The starting design is an 86-residue helical minibinder that lays its long first helix across a largely hydrophobic face of an ArsR/SmtB family transcription factor from Sphingomonas.

Target: MMENELFKALADPTRRAIFEKLAGGSMNASALRDGMKISQPAMSQHLAVLRSARLVREERQGRFVNYEVDPEGLALIATWLTKYRAYWPARIDALKILLKDMEP

Starting binder: SEEEKEEIKKILKEIVDDYLEVGQKLEILEFILNFFEDNKDKPYIKKLLENPEVLEGIKEFKESMKEKREELKERIDEAEERFKSQ

The two are predicted to dock like this:
Amino acid sequence: MMENELFKALADPTRRAIFEKLAGGSMNASALRDGMKISQPAMSQHLAVLRSARLVREERQGRFVNYEVDPEGLALIATWLTKYRAYWPARIDALKILLKDMEP
Amino acid sequence: SEEEKEEIKKILKEIVDDYLEVGQKLEILEFILNFFEDNKDKPYIKKLLENPEVLEGIKEFKESMKEKREELKERIDEAEERFKSQ
């Protein structure tokens, strides 16, 4: 499901740091790497994960590629929250039934 | 019975796994809420926050998950006590 991709993408502290840098405005990959001790291939992999999760998007600027925050990913997280709230009652009910059958 | 003990172990494991998953998602949700608050002046955040239900929904869900996590912890403790008494 798409929400798993979103949460997996933000589980990594480095990807959270990249996402926070982009809050200040669009940047290319070299500018994002500035001040971070990661290789160019590692940055490319992080950006691919964030893009696949719709948390960042590419913006072409001539022959250069810039990255920016993609609001679609954040909106999808909000949608997922409604679905997740319905999940818990069924699992709690299953445990309550089992525990009730164990009472002395 | 041995079958009852195995079923209890399975249910307990599932609840412990759910408890840990909730904790991980709470960490990420807290990051998202902090991100929204820290960047509320940015155009893309302002656009999302024009719908007041977005922030309210996220806060309500975060509080609901905290309550669920506490309830799961209590159920885990109860199940462990009963398992040990067998």

On that helix, binder I28, L29, F31, I32 and F35 cover a patch around target F7, L10 and F19. The second helix sits by target P71 and L74, and the third runs past target L81, R85 and W88. All structures and binding outcomes here are computed predictions, not measurements. Each mutant is built on and compared with the best design so far, called the reference.

Relative to the starting reference, F31Q with Q86L is predicted to weaken the association. Binder F31 lies against target L10, R16, F19 and E20, while Q86 only grazes target M102. The mutant cannot be placed reliably. Trading a well-surrounded ring for a polar amide is the likelier cause, though the two mutations are not separated.

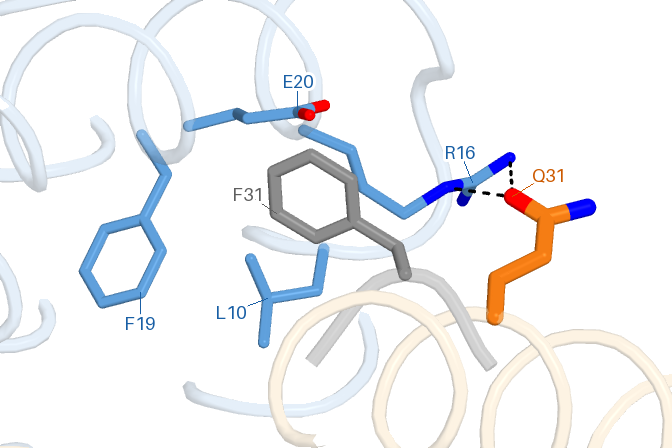
Binder F31Q, with the old side chain gray, the new one orange, and target L10, R16, F19 and E20 blue. In every panel, a dashed line is a polar contact in that particular model; the description keeps to bonds found in a majority of the models.

Modelling suggests that E21K, F36D and L48Q together loosen binding. Binder F36 and L48 both touch target L74, and L48 also reaches target A75, whereas E21 has no regular partner. No dependable pose emerges, plausibly because two hydrophobic neighbours of the same leucine become polar.

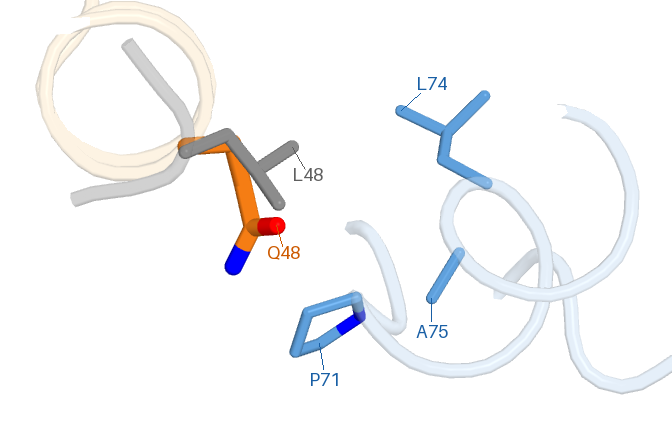
Binder L48Q beside target P71, L74 and A75.

Expect I28Y with Q86R to make binding weaker. Binder I28 nestles among target F7, L10 and A11, where tyrosine may be too bulky, while Q86 is peripheral. The mutant's placement is uncertain, so crowding is only an inference.

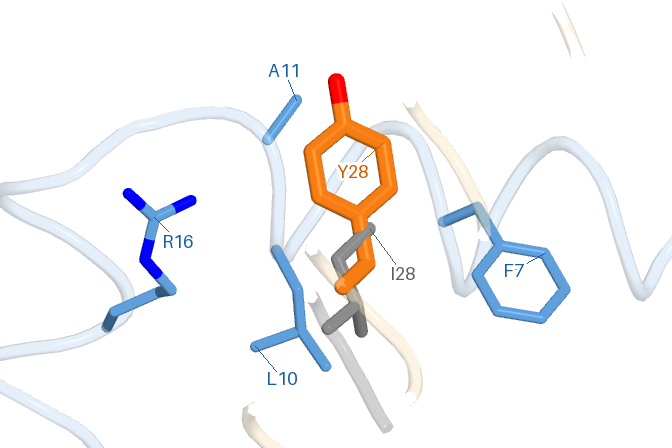
Binder I28Y among target F7, L10, A11 and R16.

Against the reference, E7S, L29V and N39D weaken the predicted association. Binder L29 spans target F7 and L81, while E7 and N39 merely brush target L98 and A23, respectively. Valine is shorter and less suited to a helix than leucine, but without a trustworthy pose the blame stays shared.

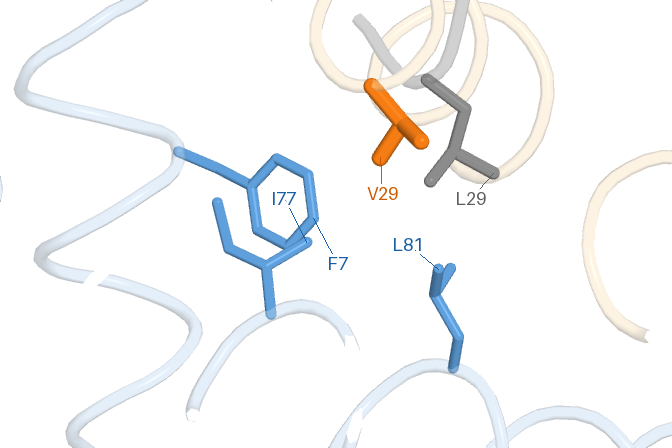
Binder L29V near target F7, I77 and L81.

The modelled complex suggests that V22F, Y44L and E71D leave binding about the same, so they are not kept. Binder F22 meets target W88 as valine does. L44 gives up the tyrosine's hydrogen bond to the target A23 backbone and its contact with target V69, but keeps target P71 and adds L74, which may compensate. D71 loses only glancing contacts.

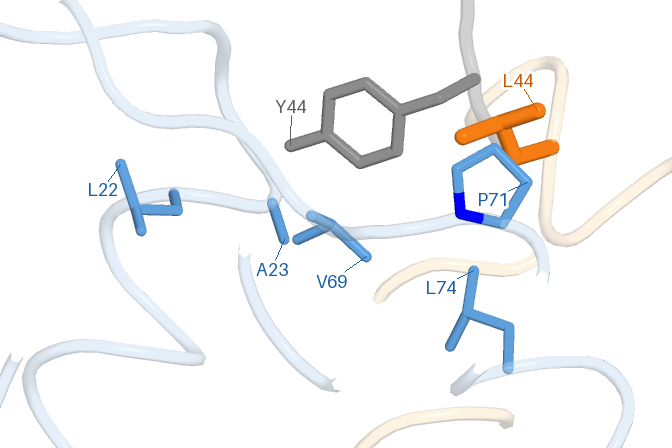
Binder Y44L with target A23, V69, P71 and L74.

There is reason to expect weaker binding from I28M, K42I and I58Y. Binder I28 faces target F7, L10 and A11, I58 rests on target L81, and K42 skims target A23 and G24. The mutant finds no convincing pose. A longer chain at 28 or a large ring at 58 could disturb the fit.

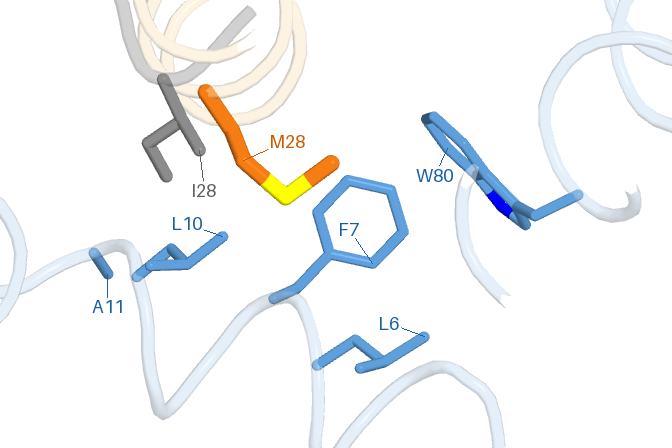
Binder I28M with target L6, F7, L10, A11 and W80.

Compared with the reference, F35E alone is predicted to weaken the association. Binder F35 covers target F19, E20, A23 and L74, and no reliable complex forms with glutamate there. It probably costs twice, removing hydrophobic surface and bringing a negative charge close to target E20.

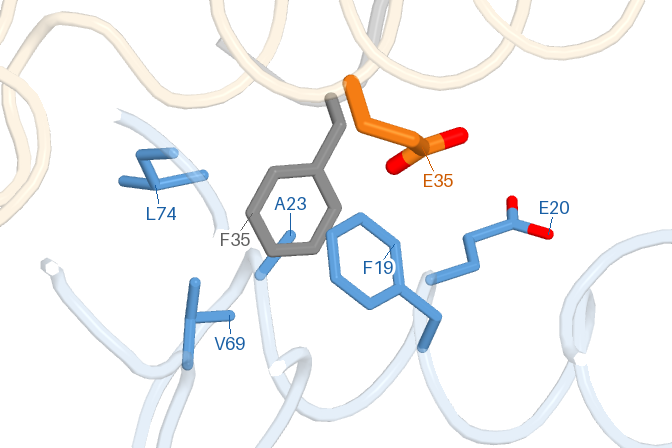
Binder F35E facing target F19, E20, A23 and L74.

The calculations suggest that I8L with F31Y loosens binding. Binder I8 touches target L98 and M102, and F31 is bordered by target L10, R16, F19 and E20. Both mutations look conservative, yet the pose becomes uncertain. The added hydroxyl may lack room or a partner, although I8L could also contribute.

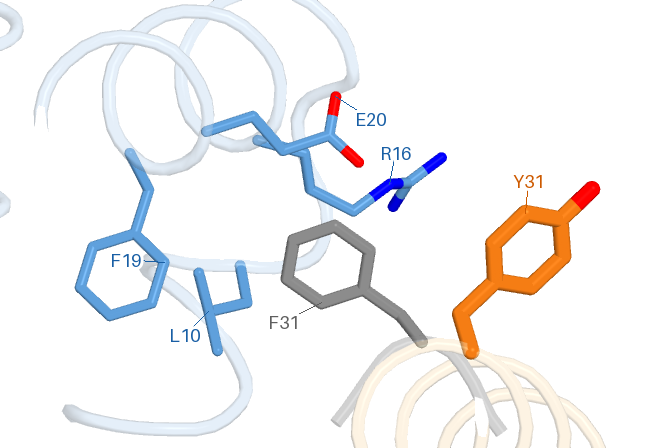
Binder F31Y laid onto the earlier design's pose, with target L10, R16, F19 and E20.

I15D with R75K is expected to make binding stronger, and this mutant becomes the reference. Binder R75 sits near the like charge of target K96, whereas K75 leans on target L99. Position 15 moves from target L95 to L98 as the pose shifts. Binder Y19 gains target L95 and L99, and binder L12 replaces I8 against target M102. Reduced repulsion and the new seating are both plausible reasons.

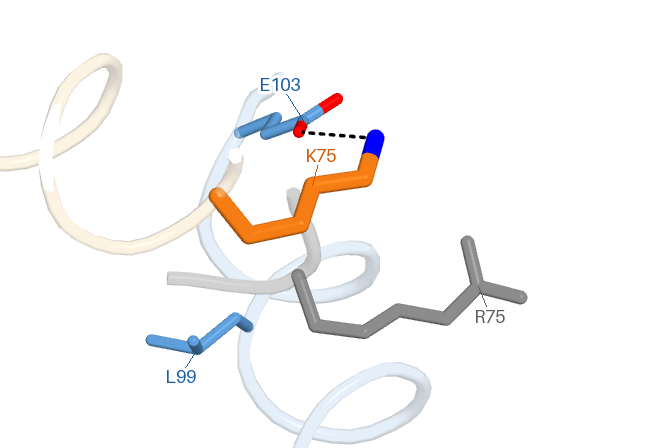
Binder R75K near target L99 and E103, with the old binder laid onto the new pose.

Relative to this new reference, Y19F with K75A does not appreciably alter the predicted association and is set aside. The binder's ring at 19 moves from target L95 and L99 to R91, A94 and L95, and position 75 swaps target L99 for L95. It looks like an even exchange.

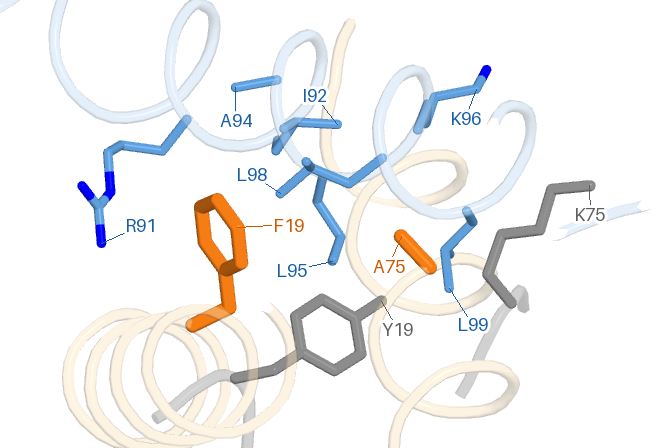
Binder Y19F and K75A alongside target R91, A94, L95 and L99.

The model suggests that N39Y does not change binding, so the reference stands. Tyrosine makes fuller contact with target A23 than asparagine does, but binder D38 now lies near the like-charged target E20, perhaps cancelling a small gain.

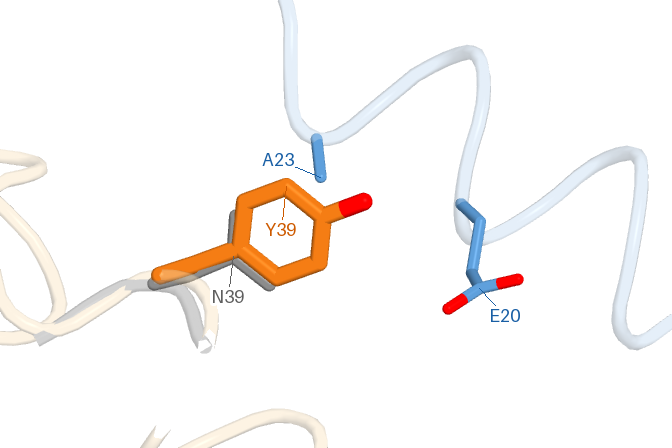
Binder N39Y next to target E20 and A23.

Expect K25M with L33F to make binding weaker. Binder M25 keeps the lysine's contacts with target F7 and W88 and adds W80, but F33 loses the leucine's hold on target L81. A salt bridge from binder K68 to target D93 also disappears. Extra hydrophobicity apparently does not make up for lost fit.

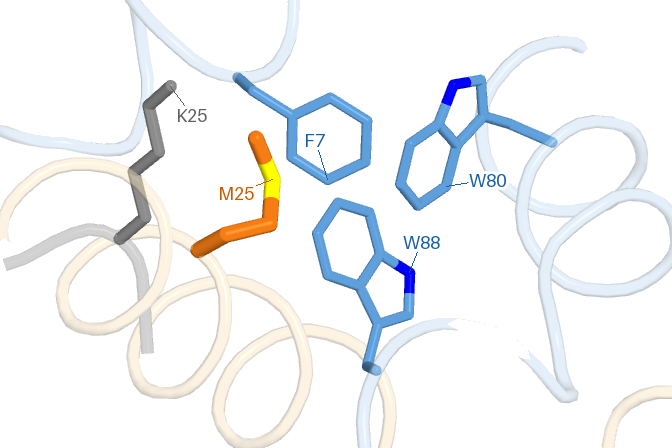
Binder K25M with target F7, W80 and W88.

Against the reference, I8K strengthens the predicted association and is carried forward. In this pose neither residue at 8 consistently touches the target, so local contacts do not explain the result. Elsewhere, binder F61 gains target Y84 and binder R82 forms a salt bridge with target E103, hinting at an indirect effect.

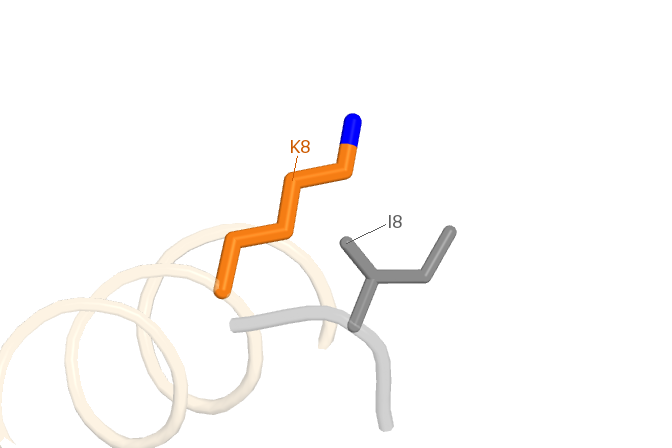
Binder I8K, with the old binder laid onto the new pose and no target residue close enough to draw.

The modelled complex suggests that I28V with L48I tightens binding, and both join the reference. Binder V28 keeps target F7 and L10 but lets go of A11, while I48 retains target L74 and A75. Binder I32 moves onto target L81, and binder F36 onto target L74. A smaller residue at 28 may let the helix settle, though L48I could equally matter.

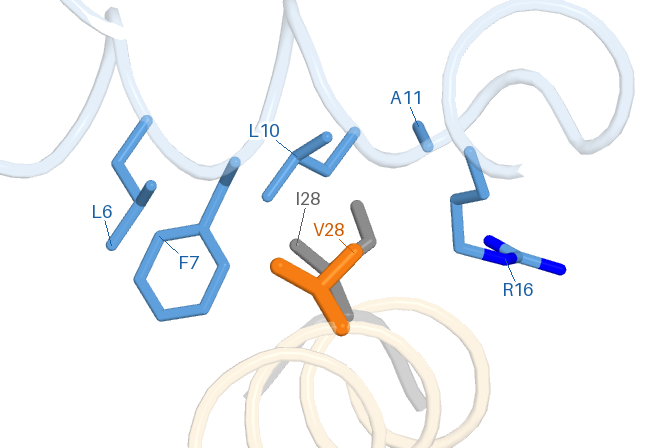
Binder I28V among target L6, F7, L10, A11 and R16.

There is reason to expect stronger binding from D18F, F36Y and S64Q, and all three are kept. Binder D18 has no lasting contact, but F18 reaches target I92, L95, K96 and L99. Y36 preserves the ring's contacts with target L74, A78 and L81 and adds hydrogen bonds to the backbone of the first two. Q64 lies against target W88 and hydrogen-bonds to it, where serine hardly reaches. Each offers a plausible gain, even as binder Y19 leaves target L95.

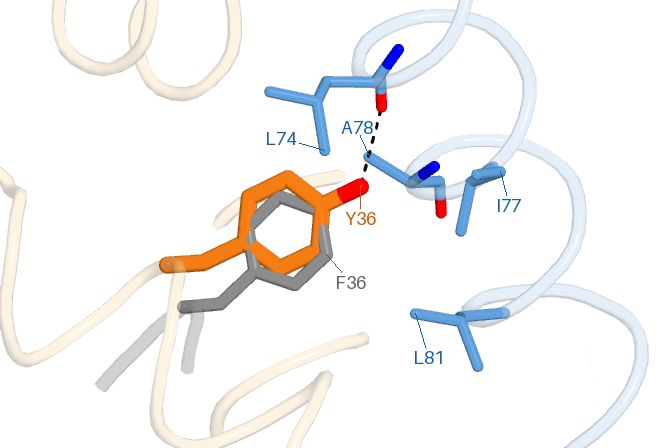
Binder F36Y with target L74, I77, A78 and L81.

Relative to that reference, N39Y, K40E and K68L are predicted to weaken the association greatly. Binder Y39 meets target A23, and position 40 stays clear of the interface. Position 68 leaves target W88 for L95 and K96, the pose shifts, and binder F18 loses target I92 and K96. The new leucine may be competing for the patch that F18 occupies.

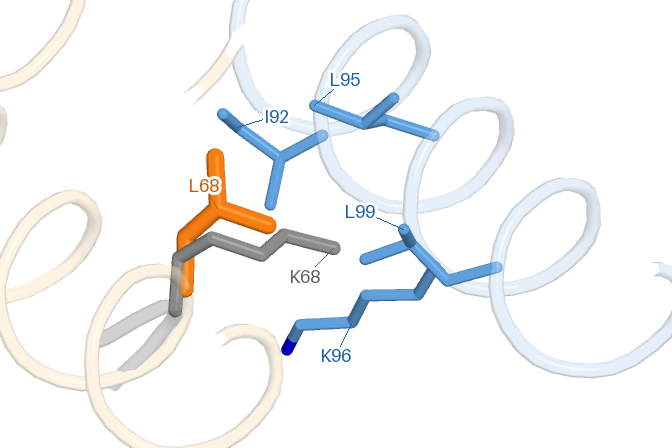
Binder K68L near target I92, L95, K96 and L99, with the old binder laid onto the new pose.

Modelling suggests that K40E alone leaves binding essentially unchanged, and it is not adopted. This binder loop position has no regular target partner with either charge, so it is unlikely to explain the previous drop.

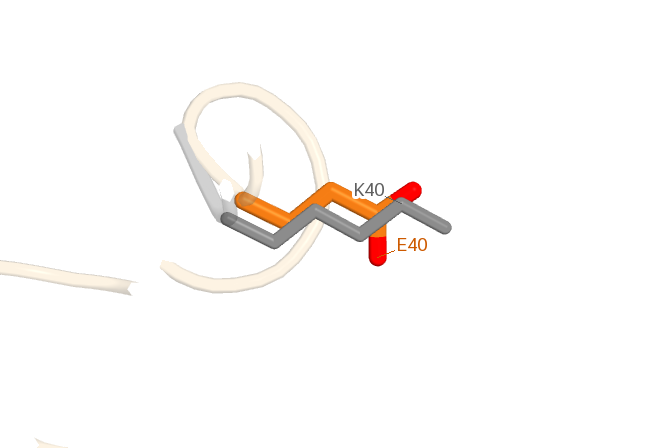
Binder K40E, with no target residue near enough to draw.

K25R with K68L is expected to make binding much weaker. Binder R25 keeps target F7, loses L95 and hydrogen-bonds to target N4. L68 again abandons target W88 for L95, and in the shifted pose binder F18 again loses target I92 and K96. That repetition makes K68L the main suspect, although it is never tested alone.

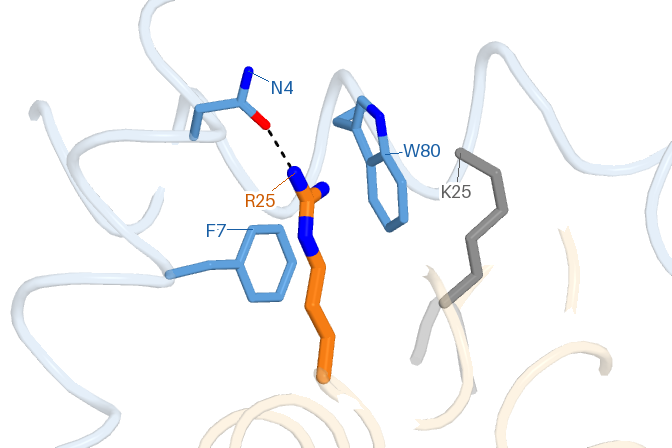
Binder K25R near target N4, F7 and W80, with the old binder laid onto the new pose.

The best design overall carries I8K, I15D, D18F, I28V, F36Y, L48I, S64Q and R75K. It is predicted to bind far better than the start, with a confidently modelled interface.

Final binder: SEEEKEEKKKILKEDVDFYLEVGQKLEVLEFILNFYEDNKDKPYIKKILENPEVLEGIKEFKEQMKEKREELKEKIDEAEERFKSQ

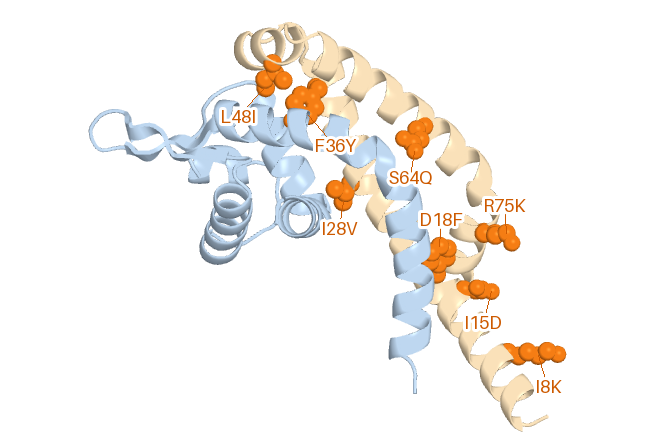
The whole final complex, with the target pale blue, the binder pale orange and the side chains that differ from the start as orange spheres.

For this target, the predictions favor a continuous hydrophobic strip over its F7, L10, F19, L74 and L81. On the binder, that means phenylalanines at 31 and 35, a compact aliphatic residue at 28, and leucine or isoleucine at 29, 32, 33 and 48. Tyrosines at 36 and 44 combine ring contacts with hydrogen bonds to the target backbone, though leucine appears tolerable at 44.

Further along, the favored design puts an aromatic ring at binder 18 against target I92, L95 and L99, and surrounds target W88 with binder F61, Q64, M65 and K68. Binder D15, E27 and E60 pair with target K96, R16 and R85, respectively.

The predictions argue against glutamate at binder 35. Less directly, since the evidence comes from combined mutations, they also disfavor glutamine or tyrosine at 31, aspartate at 36, glutamine at 48, longer or bulkier residues at 28, resizing the leucines at 29 and 33, and especially leucine in place of K68.